# Reading a minibinder interface on a plant TIR domain

The target is a TIR domain-containing protein from the mustard family, Brassicaceae, and the sequence used here may be just one domain of it.

Target sequence: MDPNSSLSRGYMHDVFPSFCGQDVRKTFLSHFLEGLKREGINTFIDNGIPRSESINSELVRAIKEARIAIVILSKNYASSSWCLNELQLIMECRLTLGQTVMTIFYEVDPSDVRKQTGDFGKAFEETCDGKTEEEKQRWRQALTQVAVIAGEHSVSWASEAEMMSKIVMDVSNELPSCSKGEIYDVLRV

Starting binder, an 89-residue minibinder: SREEERAELRRLVRRWREVNRERKRVRERKQEVYVALIEAEDEGGDEEEERRLQRELRELERELQELNEELARLKQQIRRLVERMEAAQ

Computed backbone of the complex, before any changes:
Amino acid sequence: MDPNSSLSRGYMHDVFPSFCGQDVRKTFLSHFLEGLKREGINTFIDNGIPRSESINSELVRAIKEARIAIVILSKNYASSSWCLNELQLIMECRLTLGQTVMTIFYEVDPSDVRKQTGDFGKAFEETCDGKTEEEKQRWRQALTQVAVIAGEHSVSWASEAEMMSKIVMDVSNELPSCSKGEIYDVLRV
Amino acid sequence: SREEERAELRRLVRRWREVNRERKRVRERKQEVYVALIEAEDEGGDEEEERRLQRELRELERELQELNEELARLKQQIRRLVERMEAAQ
């Protein structure tokens, strides 16, 4: 049975994380991913796809088939056309598929993301150098859209651990069931 | 008995779904109010409206926290019951 052909929706992963590895990989992201894993939350991890300026069909599918996209907006997020292309697709999925998007403003001001100003805006302008007006417009729209999603702002928290715990709990409560494999086994019989 | 445990598990899961639907409604309202606050801040000149929206956001966040705590309690009850039912096998 092909799950995609027999269901109104098919999901490969619970979470797709979009992030700038330069900014967050060594501390915040690794602890965050461990927290998700500890809760049994299936998160897309892509260590084998070379990062390039364009997103391939495998990554497009991974984004579309995630229950939740989590966008970690950080200082250098907009310095990466890869991140901006992911964001554009995530915001399209939110609009067209109703995909849940959660945001984390990691040491960046949401208004700078929304308006493409400050240091964030300077990084974005540099990435836009040499790009078509259509590309730049789609990226600006995606940044404006993501910045108005009510999310967590890292500077508002006394500790990253507390913020991570809250977000992991939010993700857990957004998923269809708390222990779906175990619940299915017990109730199905 | 096993039948009683299955009935209790169904009740807990149904209650969890009910609370989670309310959590979703509160999150949607919070999102609407957040956008309104952004628009008020961008326009400026109405400090009272901004304070009112900020107050509403805080109330919605408190409500959301209460719902999250109830969901966590229900999840723990479900987990304990499932573990008990599996151990009896």

The site takes in the target's helical residues R114 and K115, the loop around A150, the helix from K166 to E174, and the C-terminal stretch ending at V189. The binder faces it with two helices.

All structures here, and every verdict on binding, come from computation rather than measurement. Each variant is compared with the template, the best design so far. Swaps always refer to the binder.

## 1. What does I38D do on helix 1?

Predicted affinity falls sharply. The binder's I38 rests against the target's R114 and V148, and with aspartate there the complex can no longer be modelled with confidence. An acid beside an arginine may look attractive, but this spot probably needs nonpolar surface to cover the valine and the arginine's hydrocarbon stem.

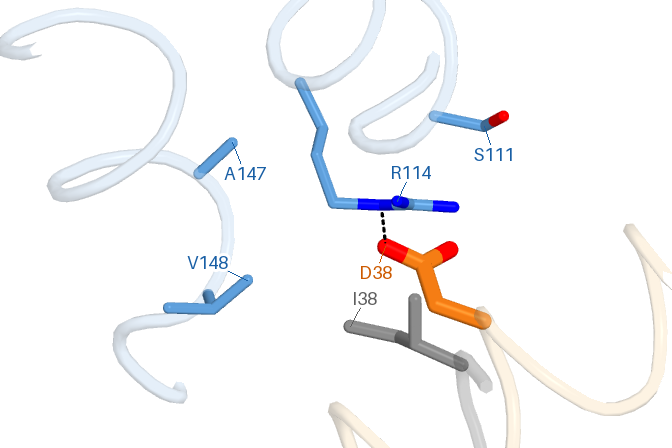
I38D near the target's R114 and V148, with the old side chain gray, the new one orange and target residues blue. Only one of the repeated predictions is pictured each time, with dashes for its possible hydrogen bonds; the text follows the consensus of the predictions, so the two can differ.

## 2. How do Y34L on helix 1 and L71Y, K75H and I78T on helix 2 fare together?

The predicted effect is strongly negative, and no reliable pose emerges. In the template, Y34 lies across the target's V148, I149 and A150, L71 meets the target's N173, and K75 hydrogen-bonds to the target's S172. I78 has no stable partner. Three contacting side chains change at once, so no single swap can be blamed.

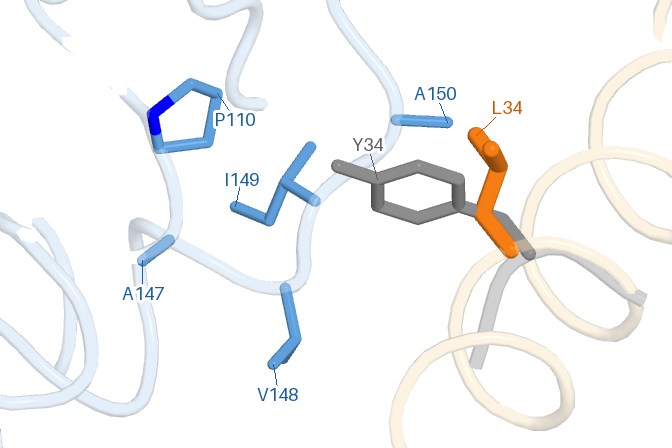
Y34L beside the target's V148, I149 and A150, with the variant overlaid on the template's pose.

## 3. What happens with K75V alone, on helix 2?

This swap is predicted to impair binding. Valine is short and cannot replace the lysine's hydrogen bond to the target's S172. Elsewhere, the binder's M85 leaves the target's V186, W16 trades the target's P176 and S177 for K180, and V13 gains the target's L187. Lost reach at position 75 is a plausible cause.

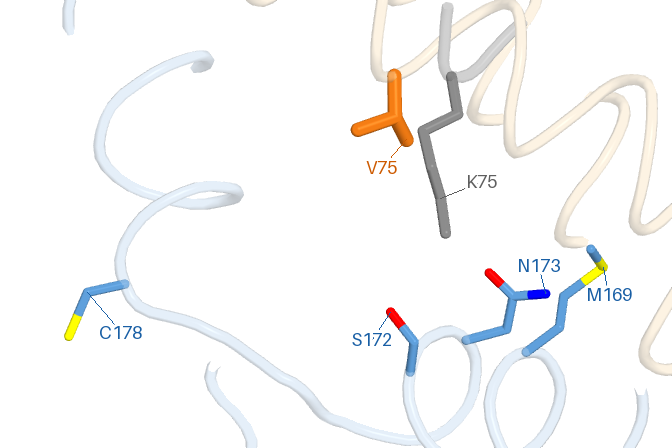
K75V near the target's S172 and N173.

## 4. And K75Y at the same position?

Predicted affinity is about unchanged, and the template keeps lysine. Tyrosine also gives up the bond to the target's S172, but it grazes the target's E182 and I183. That bond therefore seems dispensable, perhaps provided the side chain is long enough to reach other surface.

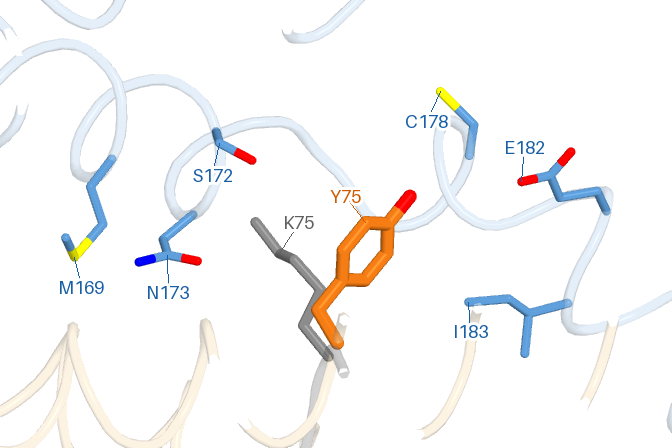
K75Y with the target's S172, E182 and I183.

## 5. Does L64I on helix 2 make a difference?

The modelled interaction gets stronger, and I64 joins the template. Leucine has no lasting target contact here, while isoleucine just brushes the target's D170. The binder's W16 also loses the target's P176. These small changes do not explain the gain.

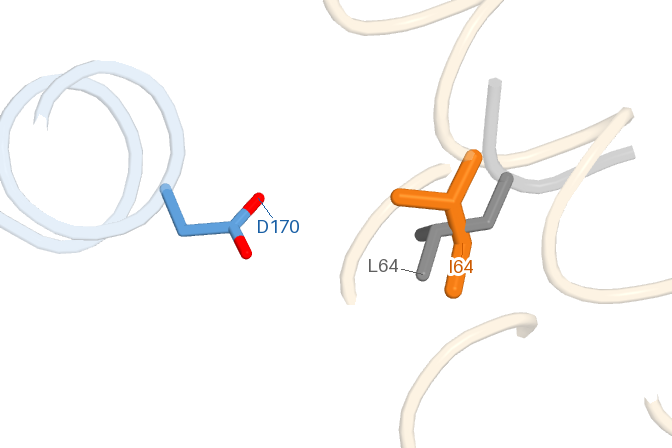
L64I beside the target's D170.

## 6. What comes of R2Q and R23G on helix 1 with L71F and K75L on helix 2?

The variant is predicted to bind far worse. Glycine removes R23's salt bridges to the target's D170 and E174 and its packing on N173. The pose shifts: F71 lies against the target's W157, S165, K166 and M169, L75 skims S165 and I183, and the binder's R27 loses the target's E174. Position 2 stays off the interface. Lost charge pairing and glycine's weak helix preference are possible causes, though neither is isolated.

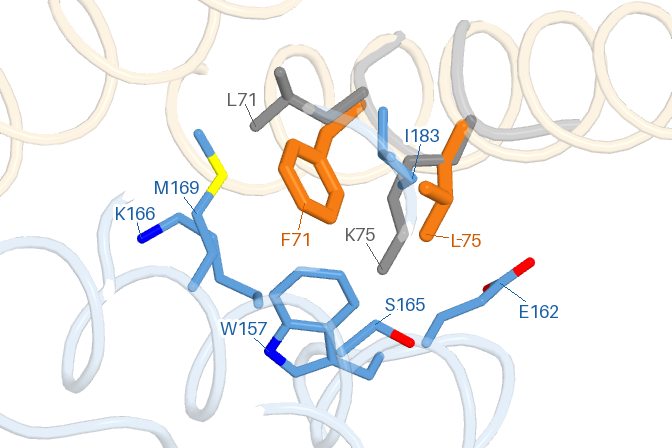
L71F and K75L near the target's W157, S165, K166 and M169, with the old binder overlaid on the new pose.

## 7. How does I64R on helix 2 compare?

Predicted affinity falls. Where isoleucine only brushes the target's D170, arginine forms a salt bridge with it, but also brings positive charge close to the target's K166. The pose moves, and the binder's R23 loses its own bridge to D170. The new arginine may simply compete for an acid that already has a partner.

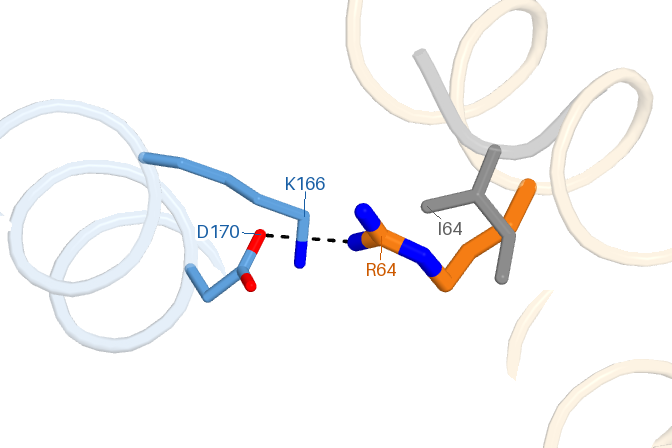
I64R with the target's K166 and D170.

## 8. What does N68L bring to helix 2?

The predicted effect is positive, and L68 is carried forward. Asparagine touches the target's M169 and hydrogen-bonds to D170 and N173. Leucine gives up those bonds and nestles against K166, M169 and D170, while the binder's R23 gains a hydrogen bond to the target's N173 backbone. Methionine and the stem of a lysine offer nonpolar surface, which probably suits leucine better than an amide.

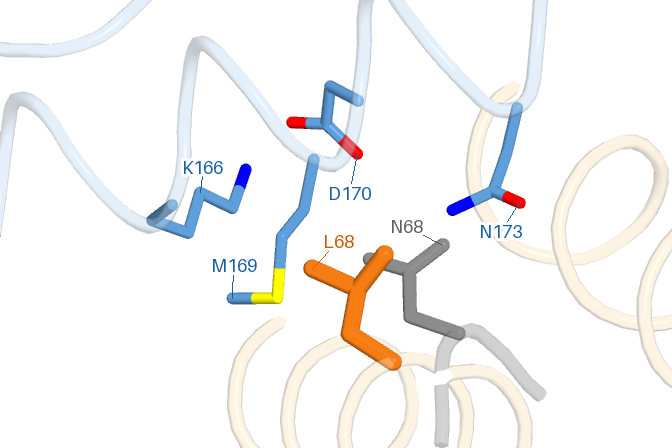
N68L among the target's K166, M169, D170 and N173.

## 9. Does R27K on helix 1 matter?

The modelled interaction holds steady, so R27 stays. Arginine pairs with the target's D170 while sitting near the like-charged K166. Lysine pairs with D170 and E174 instead. Either basic side chain appears to serve this acidic patch.

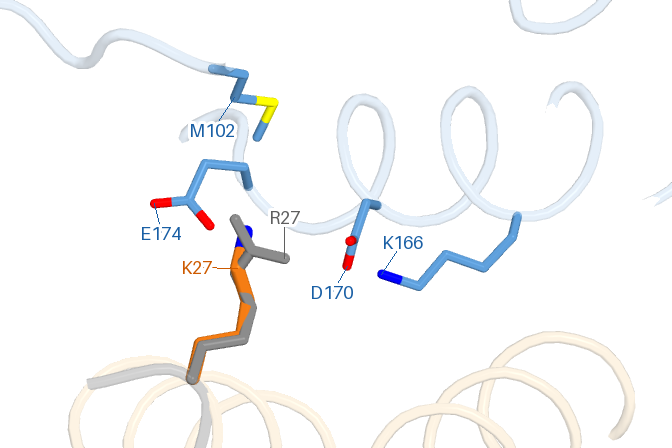
R27K near the target's K166, D170 and E174.

## 10. What about K24E and Q31V on helix 1 with L71M and K75R on helix 2?

Predicted affinity drops steeply, and the model cannot place the binder with confidence. In the template, Q31 hydrogen-bonds to the backbone of the target's V148 and A150, which valine's side chain cannot do. K24 grazes the target's E174, so a glutamate there could be repelled. L71 and K75 both contact the target's N173. Any of these swaps could contribute.

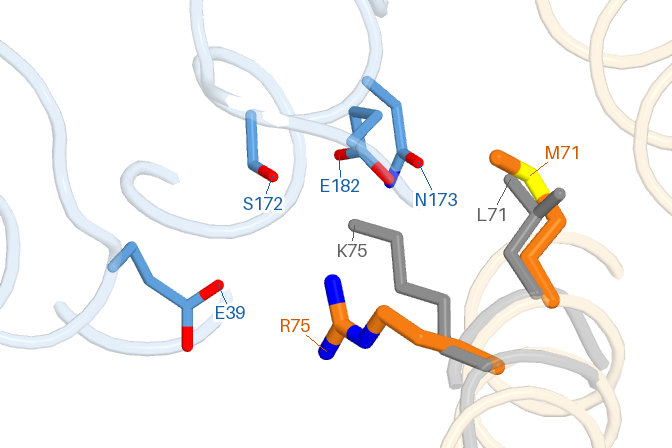
K75R and L71M near the target's S172 and N173, with the variant overlaid on the template's pose.

## 11. Is E28A on helix 1 felt?

The predicted effect is neutral, and the template is unchanged. Neither glutamate nor alanine makes steady contact with the target, and both suit a helix, which probably explains the tolerance.

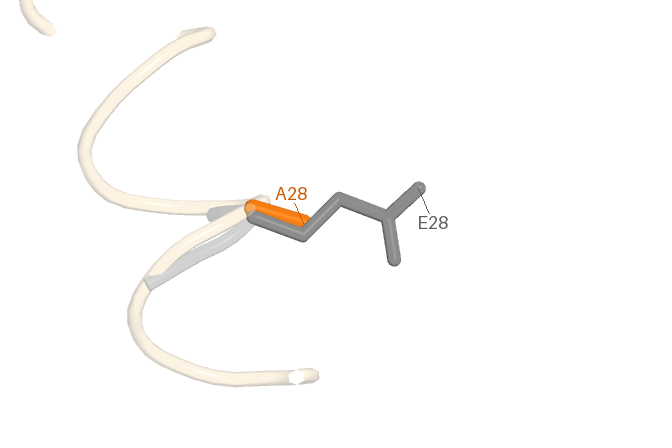
E28A, with no target residue near enough to draw.

## 12. What does V82I do on helix 2?

Predicted affinity stays level, and valine is kept. Neither side chain holds a stable target contact in this comparison, so the extra carbon seems to find nothing useful to cover.

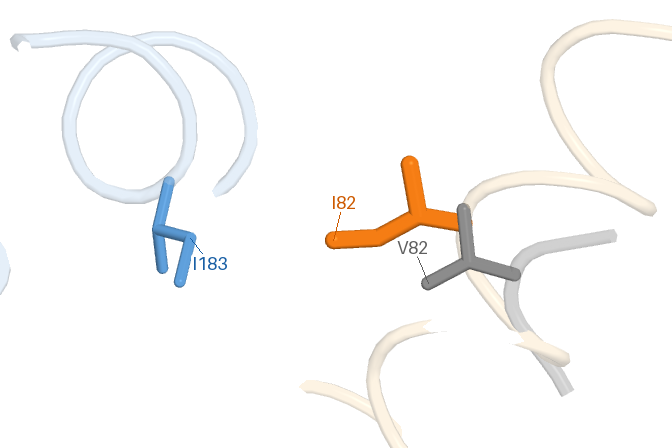
V82I near the target's I183.

## 13. How does V13G on helix 1 turn out?

The variant is predicted to bind about as well, and is not adopted. Glycine gives up valine's packing on the target's I183 and L187. Meanwhile the binder's R17 reaches the target's V189, and R79 meets the target's I183. These new contacts may offset the loss.

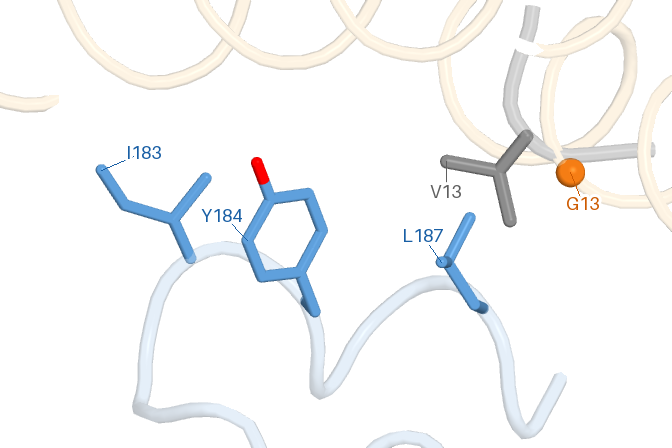
V13G facing the target's I183, Y184 and L187.

## 14. What follows from R17M, R23A and I38V on helix 1 with L71S on helix 2?

The modelled interaction gets weaker. Alanine loses R23's salt bridges to the target's D170 and E174 and only grazes N173. V38 keeps the target's R114 but misses V148, S71 lets go of the target's N173, and position 17 moves from the target's Y184 to K180. Shortening several contacting side chains probably thins the interface, though their shares cannot be separated.

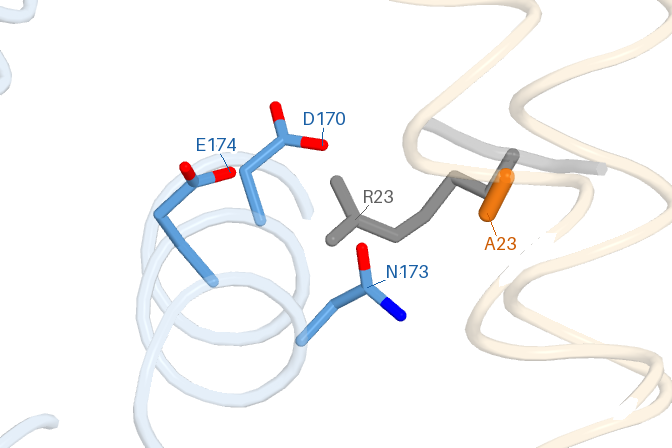
R23A near the target's D170, N173 and E174.

## 15. What do R6K, W16H and K30R on helix 1 do with R79Q on helix 2?

The set is predicted to improve binding, and all four swaps enter the template. R30 keeps lysine's contact with the target's A150 and adds a salt bridge to E152, though it remains near K166. R6 only skims the target's V189, whereas K6 packs against L187 and hydrogen-bonds to the backbone of both residues. H16, like tryptophan, just brushes the target's N173, and position 79 has no steady partner. The binder's M85 and E86 also gain the target's V186. The new polar bonds may help, but the credit belongs to the group.

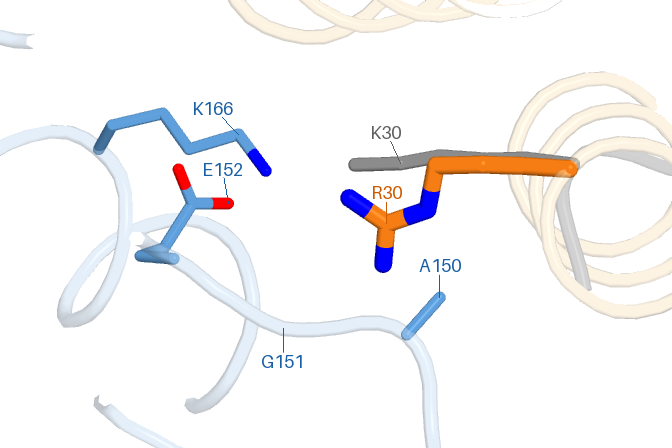
K30R beside the target's A150, E152 and K166.

## 16. What happens with V13D on helix 1?

Predicted affinity is essentially the same, so V13 remains. Aspartate touches the target's I183 as valine does, although the binder's V82 loses the target's V186. Together with the glycine result, this suggests that position 13 contributes little despite its nonpolar partner.

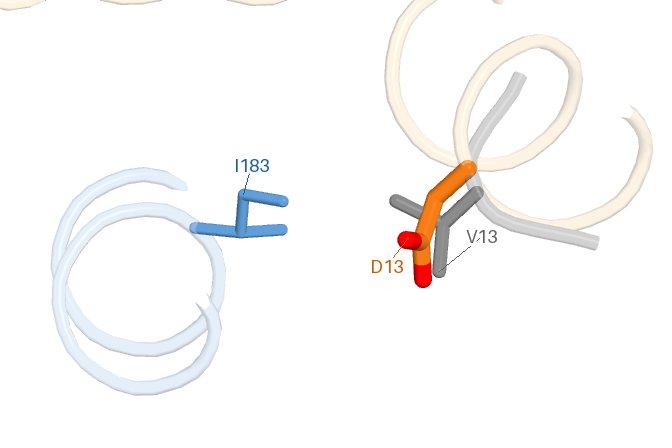
V13D against the target's I183.

## 17. How do L9F and K24Q on helix 1 fare with E61L and A72V on helix 2?

The predicted effect is negative. L9 sits against the target's I183 and L187, while F9 meets Y184, V186 and L187. Nearby, the binder's K6, I78 and M85 lose packing on the same stretch, so the ring may disturb the fit. Q24 only grazes the target's E174, which lysine packs against. L61 removes a like charge near the target's E152, and position 72 still just skims the target's M169. The cause is not isolated.

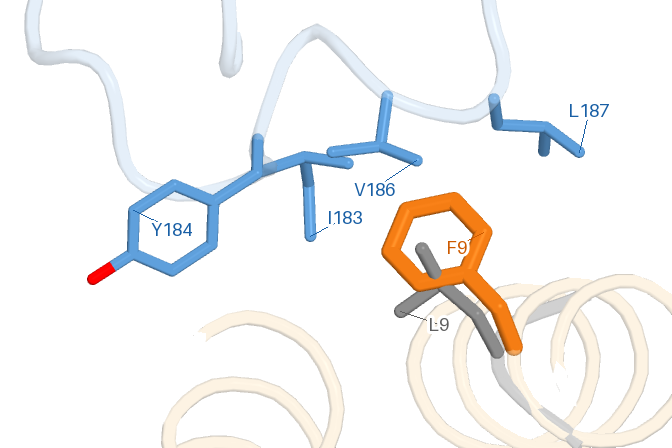
L9F among the target's I183, Y184, V186 and L187.

## 18. What results from R17Y and N20A on helix 1 with E61D and L68F on helix 2?

The variant is predicted to bind much worse, with no trustworthy pose. Alanine cannot make N20's hydrogen bond to the target's N173 backbone, and phenylalanine may be too bulky where L68 meets the target's K166, M169 and D170. D61 retains the negative charge that E61 holds near the target's E152, and R17 has no stable contact to lose. These remain guesses about a combined change.

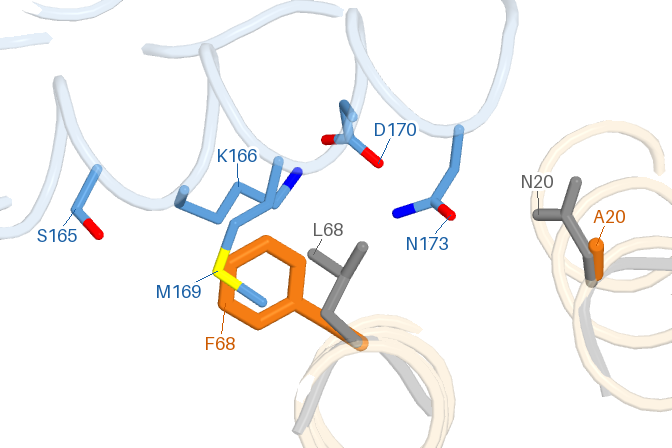
L68F and N20A near the target's K166, M169, D170 and N173, with the variant overlaid on the template's pose.

## The resulting design

The best design is variant 15, which carries R6K, W16H, K30R, L64I, N68L and R79Q. It is predicted to bind far better than the starting binder, and its interface is modelled with confidence.

Final sequence: SREEEKAELRRLVRRHREVNRERKRVRERRQEVYVALIEAEDEGGDEEEERRLQRELRELEREIQELLEELARLKQQIQRLVERMEAAQ

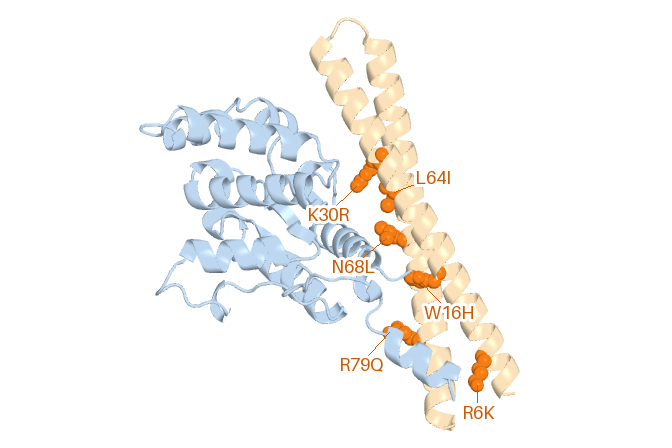
The final complex, with the target pale blue, the binder pale orange and side chains that differ from the start as orange spheres.

## What the predictions favor for this target

The clearest preferences come from single swaps. The predictions favor leucine over asparagine at binder position 68, against the target's M169, and isoleucine at 38, against the target's V148 and R114. They also favor isoleucine at 64. At 75, lysine or tyrosine does better than valine.

The modelled contacts suggest the rest. Basic side chains at binder positions 23 and 27 pair with the target's D170 and E174, R30 with its E152, and D42 with its R114 and K115. The binder's N20, Q31 and Y34 supply hydrogen bonds to the target's backbone, and L71 covers its N173. The target's I183, V186 and L187 take mostly nonpolar packing from the binder's L9, I78, V82 and M85, with K6 bonding to the backbone beside them. Binder positions 13 and 28 tolerate the swaps tried.

The predictions argue against aspartate at 38, arginine at 64 and valine at 75. Every variant that replaces R23 or L71 is also predicted to bind worse, though always alongside other swaps, so both are worth keeping until tested alone.